# Mutating a minibinder against a Bacillales tetratricopeptide repeat protein

The binder covers a mostly helical surface near the N-terminus of its target, where nonpolar side chains lie among charged and polar ones. The target is a tetratricopeptide repeat group 5 domain-containing protein from Bacillales, possibly just one domain of it.

Target sequence: MQKKFVDLAMKGLNMLDNHEQSYLLYQKGLLEFEKNEFQNALNCFIKSNQLSEHSRTYARIYECLLKLGKELEAKPYIKTAYTQNPKQDKVAIQYAESLILEGKSELAIDIIEKILRRNKTYNPARKLLEQIRYEIT

The starting binder has 66 residues and four helices: MKLKLTEEELMKNKGAIILLILFAEAIKDNSKSTAKKVIKNYFKHHGKEKGGKEIVKFAEKIFKEI

Here is the predicted structure of the unmutated complex.
């Protein structure tokens, strides 16, 4: 049974188009990330994005690079993710957080306020805005 | 074969193909937790589709044999 199952999987792989292979690699990246295999996850997400580009995948690359301690390398990925889909609230918050770390709190506030206009009760945005304003003693 | 899932029907279902590949890799890595997550994710996204429940049952049967 296991040999036939593996044989079917190998045949199936050859039938996938680029979009489907990209989705497969994205799912592999999620599984590796959950196992804390951040370099393996990063490699999967990069290959996934090469086959079919997605904003969510750029955000995952950002997360992997942060886990690997490569903050400088990570910054362009979250900016790209946000630029491609600025109405995705999680990505918008991740980009705002990266801007705060750069000392660009004014730009981060603009993004956070756009989130809150779309979704008044989005708690991560409210918390982040409160943190920025609290630091203004 | 209780599930009556033909190879031809399986190969027409790209979600099932992706499940098979991810599941096979989890087994090769000897990771039962990963294999279980693969089945759960497939059921969540595809369990309502035609043939989706049979595919989940097939994968669960394989999982119990490992």
């Amino acid at each position: 049974m296991q040999k036939k199952f593996v044989d079917l999987a190998m045949k199936g792989l050859n039938m996938l188009d680029n979009h489907e292979q990209s989705y497969l690699l994205y799912q592999k990246g999620l599984l590796e990330f959950e196992k804390n295999e951040f370099q393996n996850a990063l490699n999967c997400f990069i290959k996934s994005n090469q086959l079919s580009e997605h904003s969510r995948t750029y955000a995952r690359i950002y997360e992997c690079l942060l886990k690997l301690g490569k903050e400088l390398e990570a910054k362009p990925y979250i900016k790209t993710a946000y630029t491609q889909n600025p109405k995705q609230d999680k990505v918008a918050i991740q980009y705002a957080e990266s801007l705060i770390l750069e000392g660009k709190s004014e730009l981060a506030i603009d993004i956070i306020e756009k989130i809150l206009r779309r979704n008044k009760t989005y708690n991560p945005a409210r918390k982040l805005l409160e943190q920025i304003r609290y630091e203004i003693t | 074969m209780k599930l009556k899932l033909t190879e031809e029907e399986l190969m027409k279902n790209k979600g099932a193909i992706i499940l098979l590949i991810l599941f096979a890799e989890a087994i090769k890595d000897n990771s039962k937790s990963t294999a279980k997550k693969v089945i759960k994710n497939y059921f969540k996204h595809h369990g309502k589709e035609k043939g989706g429940k049979e595919i989940v049952k097939f994968a669960e049967k394989i999982f119990k044999e490992i």

Every structure and effect described here comes from computer prediction of the complex, and none from measurement. Each variant is made from the running best and compared with it, beginning with the starting design. Mutations always refer to the binder.

## L10->I + K14->E

What happens with L10->I in helix 1 and K14->E in helix 2?

Prediction: Binding is predicted to be greatly impaired, and the variant has no reliable placement. L10 only grazes target L8, but K14 forms a salt bridge with target E20 and a hydrogen bond to the backbone of target M15. Glutamate would bring like charges together, a plausible cause, though the mutations are not separated.

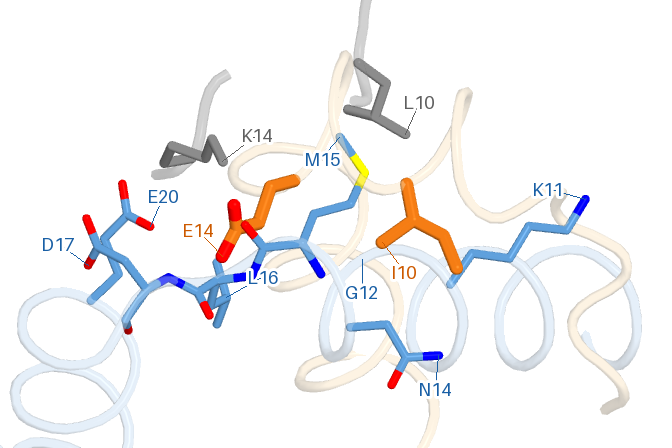
K14->E and L10->I, laid onto the earlier design's pose near target M15 and E20, with old side chains gray, new ones orange and target residues blue. Only one of the repeated predictions is pictured each time, with dashes for its possible hydrogen bonds; a bond that most other predictions lack is treated as absent in the text.

## E7->L + L20->I + L22->V

How does the binder respond to E7->L, L20->I and L22->V?

Prediction: It is expected to be a much weaker binder, with no dependable pose. Leucine cannot keep E7's salt bridge with target K11. In helix 2, L20 rests against target F5 and A9, and L22 against target L24 and K28. Their replacements branch close to the backbone, which may suit the helix less well.

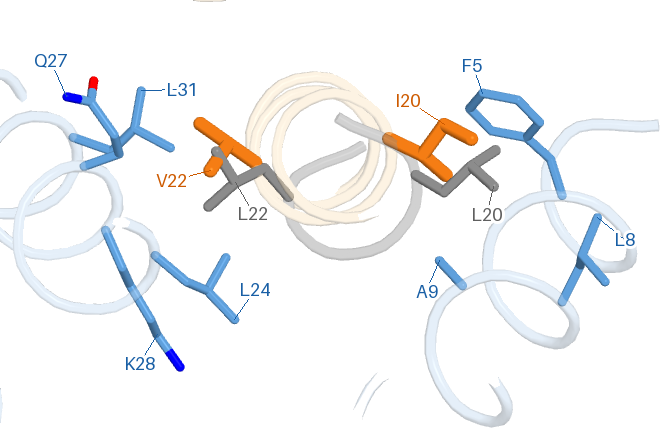
L22->V and L20->I, with target F5, A9, L24 and K28.

## I18->T

What does I18->T do alone in helix 2?

Prediction: Predicted affinity is lower, and the model cannot settle on a complex. I18 lies against target Y23 and L24. Threonine is smaller and more polar, so in this design it may give up useful nonpolar contact.

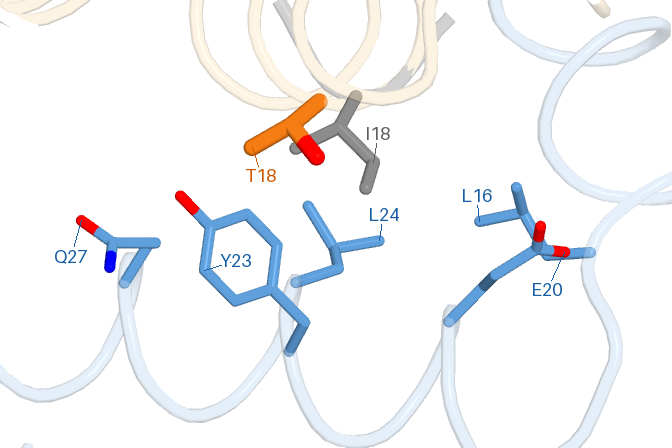
I18->T, with target Y23, L24 and Q27.

## D29->M + F58->I + K61->Y

What follows from D29->M in helix 2, with F58->I and K61->Y in helix 4?

Prediction: The variant is less likely to bind, by the model, and its position is uncertain. Of the original residues, only F58 touches the target consistently, at F5. Losing that aromatic pairing may matter, although the other mutations could affect the binder's fold.

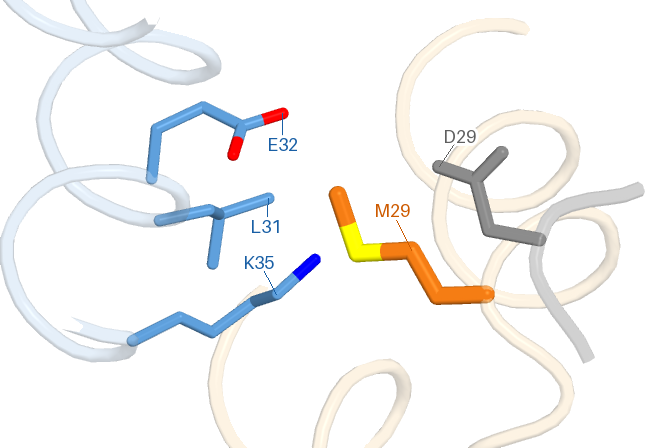
D29->M, with target L31, E32 and K35.

## E7->D + L20->V + E25->D

What if E7->D, L20->V and E25->D each shorten a side chain?

Prediction: Predicted affinity drops sharply, and no trustworthy pose emerges. E7 and E25 pair with target K11 and K28, respectively. Aspartate keeps the charge but may not reach, while valine offers less surface than L20 to target F5 and A9.

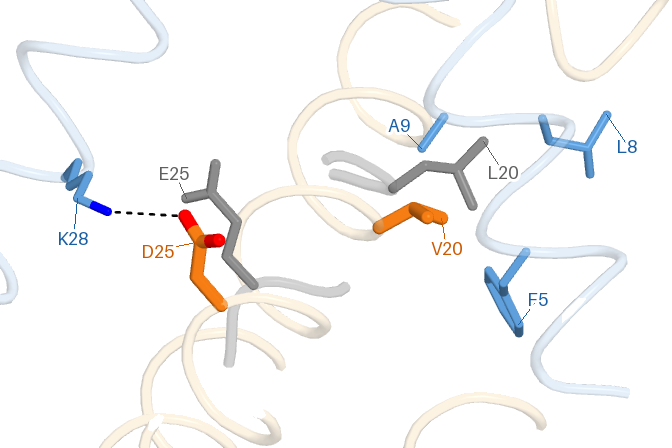
L20->V and E25->D, with target F5, A9 and K28.

## L10->I + K14->Q + I62->V

How do L10->I, K14->Q and I62->V fare together?

Prediction: They are predicted to impair binding. I10 has no lasting target contact. Q14 hydrogen-bonds to target E20, but the salt bridge and the bond to target M15's backbone are gone. In helix 4, V62 touches target Q2 and F5 as well as M1. The losses may outweigh that gain.

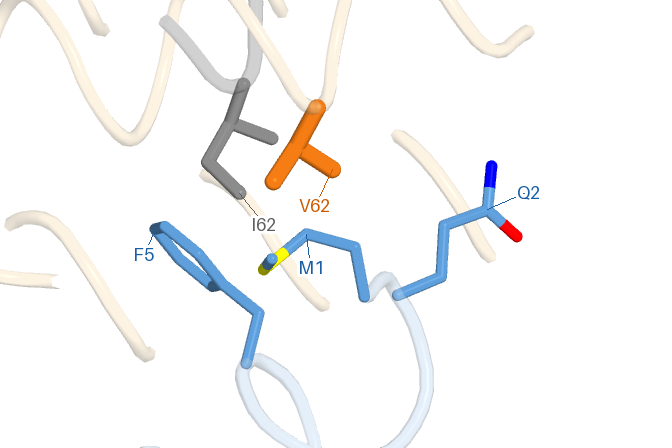
I62->V, with target M1, Q2 and F5.

## I18->W + I62->M

What comes of I18->W and I62->M?

Prediction: The variant is far less likely to bind, by the model, which finds no convincing arrangement. Tryptophan may be too bulky for I18's place beside target Y23 and L24. Methionine also puts a longer, more flexible chain where I62 meets target M1.

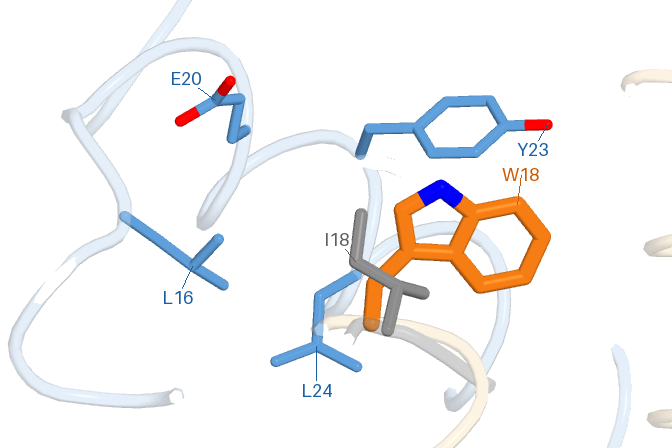
I18->W, with target E20, Y23 and L24.

## M11->I + N41->Y + E65->K

What is the effect of M11->I, N41->Y and E65->K, each in a different helix?

Prediction: A much weaker binder is expected, and its docking is unresolved. M11 stretches across target L8, G12 and M15, a shallow patch that the stiffer isoleucine may cover poorly. N41 makes no regular contact and E65 just brushes target M1, so contacts say little about their share.

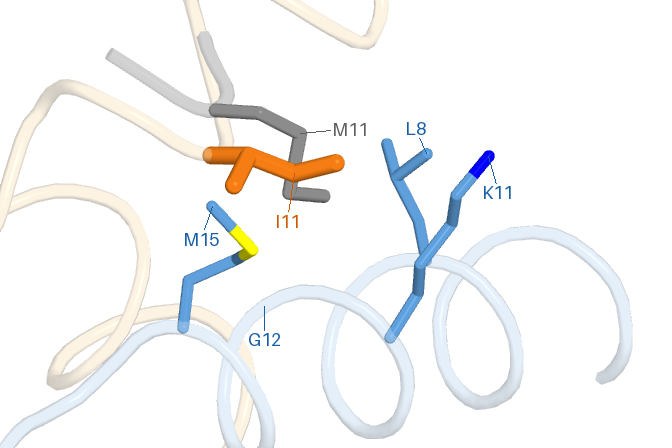
M11->I, with target L8, G12 and M15.

## I17->E + I18->Y + I62->F

What happens when I17->E, I18->Y and I62->F replace isoleucines in helices 2 and 4?

Prediction: Predicted affinity is far lower, with no credible pose. I17 sits against target G12 and L16, a nonpolar spot where burying a charge would be costly. The new rings could also crowd target Y23 and L24 at position 18, and target M1 at position 62.

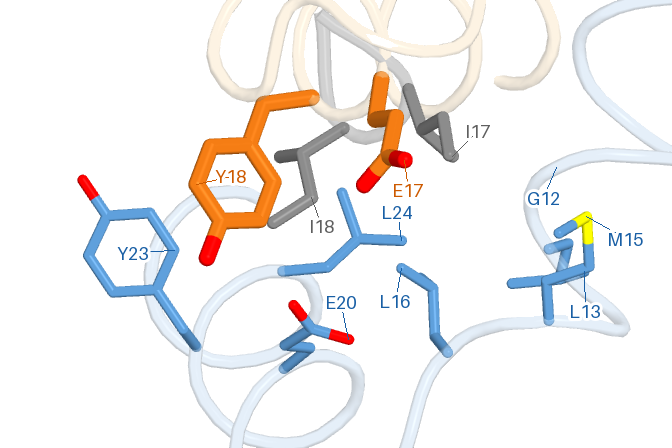
I18->Y and I17->E, with target G12, L16, Y23 and L24.

## G15->H + I21->V

How does helix 2 take G15->H and I21->V?

Prediction: The pair is predicted to improve binding and becomes the running best. H15 reaches target Y23, whereas glycine has no consistent contact. V21 keeps isoleucine's partners, target A9, L13 and L24, with less bulk. The added ring contact, a steadier helix without glycine, or an easier fit at 21 could each contribute.

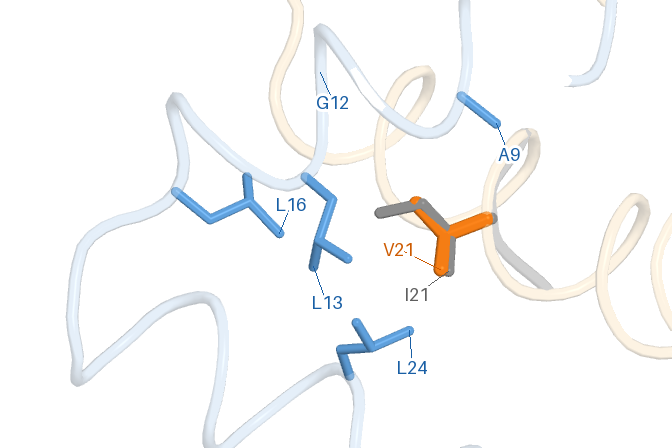
I21->V, with target A9, L13 and L24.

## I18->T

What does I18->T do in a binder carrying H15 and V21?

Prediction: Predicted affinity is higher, and the mutation joins the running best. Position 18 keeps target Y23 and trades target L24 for Q27, a polar neighbour that may suit threonine. Binder L22 also shifts from target L24 to Q27, and binder K14 gains target Y23. The same mutation is unfavorable in the starting design, so its effect depends on H15, V21 or both.

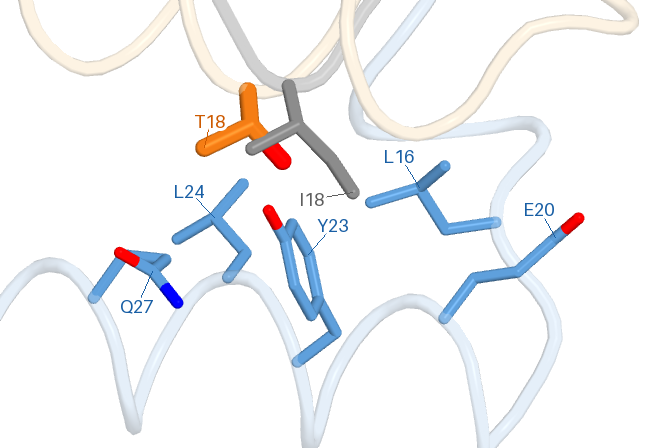
I18->T, with target Y23, L24 and Q27.

## E7->R + T18->M + F23->N

Where do E7->R, T18->M and F23->N leave the binder?

Prediction: It is expected to bind much more weakly, and the model cannot place it reliably. Arginine would face the like charge of target K11, and asparagine removes the ring that F23 lays against target F5. Methionine also lengthens the side chain beside target Y23 and Q27. Any of these could be responsible.

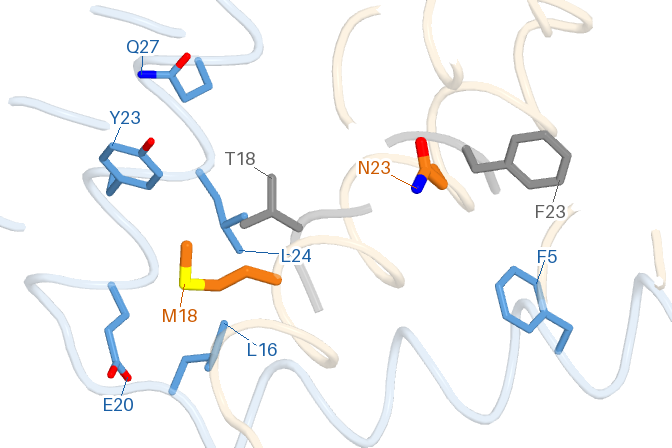
T18->M and F23->N, with target F5, Y23 and Q27.

## K28->L + N41->R + I62->V

What results from K28->L in helix 2, N41->R in helix 3 and I62->V in helix 4?

Prediction: A stronger binder is expected, and all three mutations enter the running best. Binder L28 finds nonpolar contact with target V6, where lysine has no regular partner. N41 only skims target L31, but the longer R41 hydrogen-bonds to target Q27 and leans on target L30. V62 retains target M1, Q2 and F5, and binder T34 gains a hydrogen bond to target K35. The wider coverage may explain the gain, though no mutation can be credited alone.

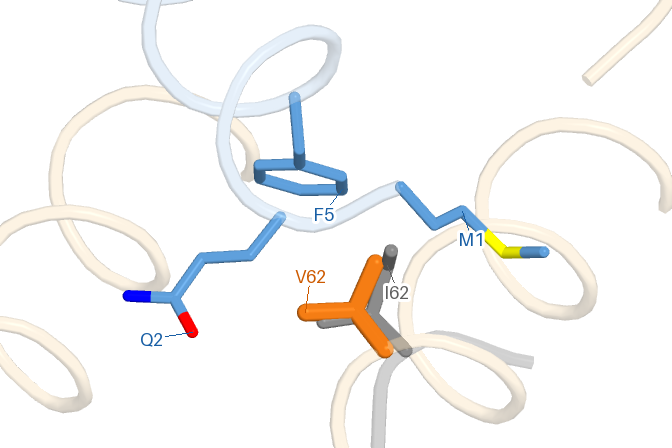
I62->V, with target M1, Q2 and F5.

## K14->P + N30->K + S31->D

What about K14->P, with N30->K and S31->D in the loop after helix 2?

Prediction: Predicted affinity is about the same, so the running best stays. By now K14 touches target E20 and Y23 without its original salt bridge, and proline keeps the E20 contact. Position 30 remains off the interface. D31 gains a salt bridge with target K35, while binder T34 and H46 lose hydrogen bonds to target K35 and Y23. These changes may cancel.

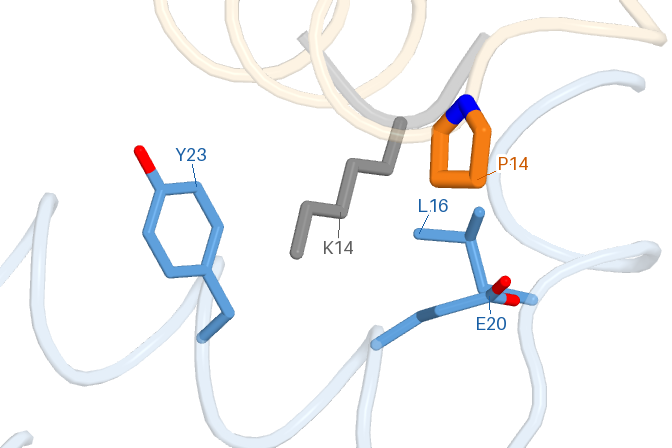
K14->P, with target L16, E20 and Y23.

## T18->M + L20->A + A24->L

How does redistributing bulk along helix 2 with T18->M, L20->A and A24->L turn out?

Prediction: Binding is predicted to suffer greatly. M18 gives up target Q27 for E20 and L24, and binder K14 and H15 lose target Y23. A20 still meets target F5, L8 and A9, with less surface, while binder L24 keeps alanine's contact with target V6. Binder D29 ends up near the like-charged target E32. The helix may be seated less well.

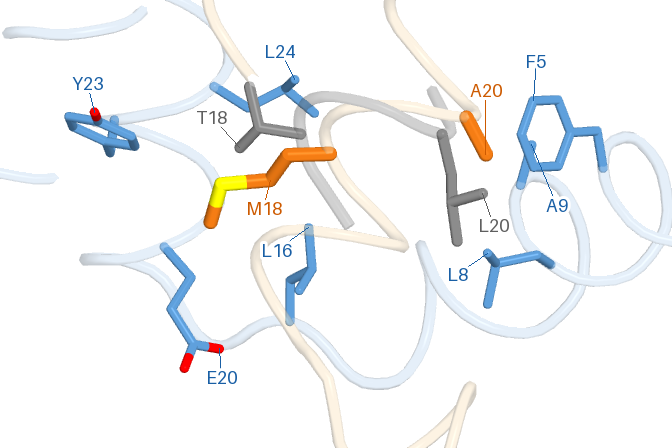
T18->M and L20->A, with target F5, L8, A9, E20, Y23 and L24.

## E7->R + L28->Q + F58->K

What do E7->R, L28->Q and F58->K do to the complex?

Prediction: By the model, binding is far less likely, and no clear pose remains. R7 cannot keep the salt bridge to target K11. Q28 puts a polar group by target V6, and K58 puts a charge where phenylalanine covers target M1 and F5. Each is a plausible mismatch.

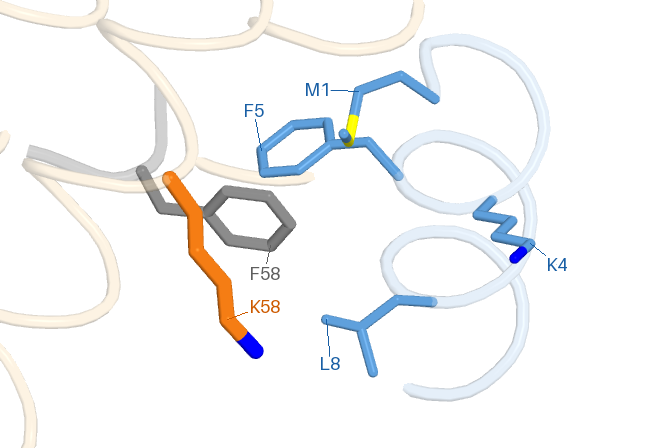
F58->K, with target M1, K4, F5 and L8.

## K14->M + V62->F

How does the variant with K14->M and V62->F compare?

Prediction: Its predicted affinity is much lower. M14 keeps lysine's contacts with target E20 and Y23. F62 still touches target M1 and Q2, but both it and binder A59 lose target F5, suggesting that the ring displaces helix 4. Binder R41 also exchanges its hydrogen bond to target Q27 for a salt bridge with target E34.

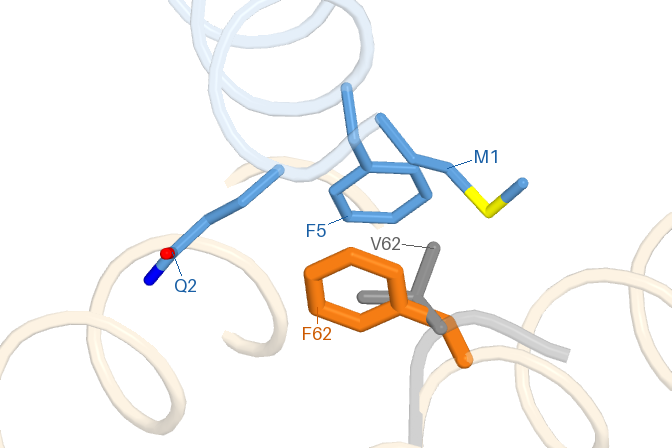
V62->F, with target M1, Q2 and F5.

## K14->R + F23->Y

What is the outcome of K14->R and F23->Y, both chemically similar swaps?

Prediction: They are predicted to impair binding severely, leaving the pose in doubt. Arginine keeps the charge near target E20 and Y23, while tyrosine adds a hydroxyl to the ring that meets target F5. That hydroxyl might be awkward to bury, but the contacts do not explain so large a loss.

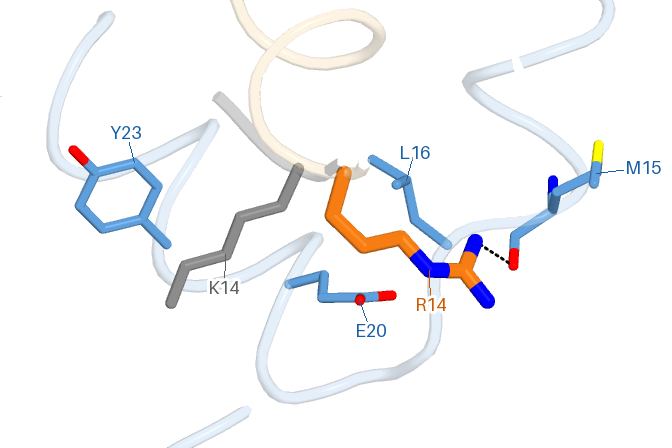
K14->R, with target M15, L16, E20 and Y23.

## A24->V + I66->S

What changes with A24->V in helix 2 and I66->S at the C-terminus?

Prediction: The variant is expected to be a far weaker binder. V24 adds target F5 and A9 to alanine's contact with target V6, and S66 loses isoleucine's faint contact with target Q2. Binder T18, K14 and I27 lose target Q27, Y23 and Q2, respectively. Valine may wedge the helix out of position despite touching more residues.

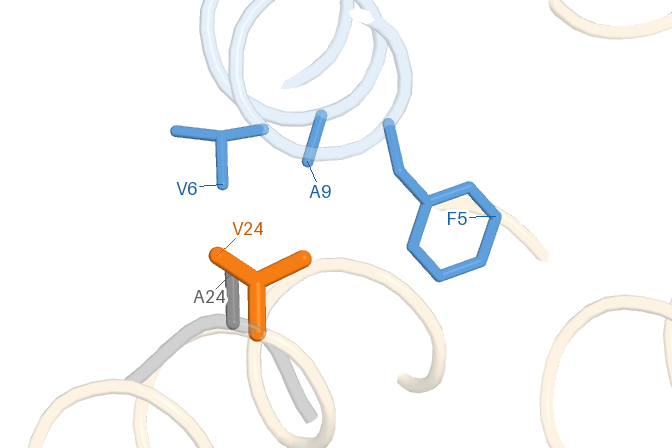
A24->V, with target F5, V6 and A9.

## The overall best design

The best design carries G15->H + I18->T + I21->V + K28->L + N41->R + I62->V. Its predicted affinity is far higher than the start's, and its interface is modelled with confidence.

Final sequence: MKLKLTEEELMKNKHAITLLVLFAEAILDNSKSTAKKVIKRYFKHHGKEKGGKEIVKFAEKVFKEI

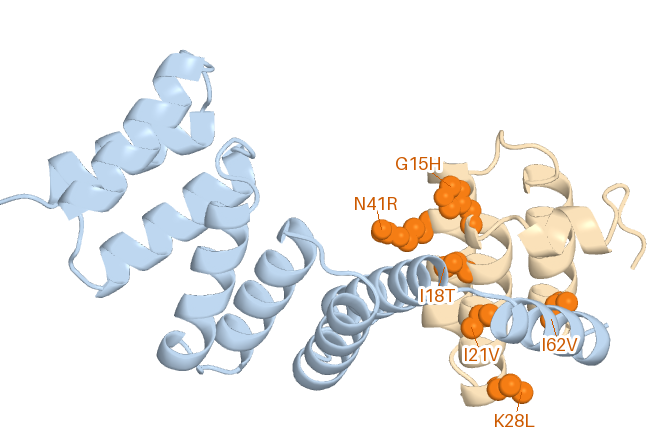
The final complex, with the target pale blue, the binder pale orange and side chains that differ from the start as orange spheres.

## What this target wants from a binder

The predictions favor closely fitted nonpolar cover for the target's first helix. Binder L20, F23, F58 and V62 surround target F5, while A24 and L28 meet target V6. Binder M11 and I17 cover the area around target G12, and V21 fits against target A9, L13 and L24.

Elsewhere they favor polar partners: glutamates at binder 7 and 25 for target K11 and K28, H15 beside target Y23, and R41 reaching target Q27. Threonine at 18 is favored in the design with H15 and V21, but not in the starting one.

They disfavor larger side chains at binder 18, 24 and 62, charged or polar replacements in the nonpolar patch, and shortening or removing the glutamate at 7. Most of this evidence comes from combined mutations, so individual assignments are tentative. Throughout, a new contact is best judged together with what it displaces.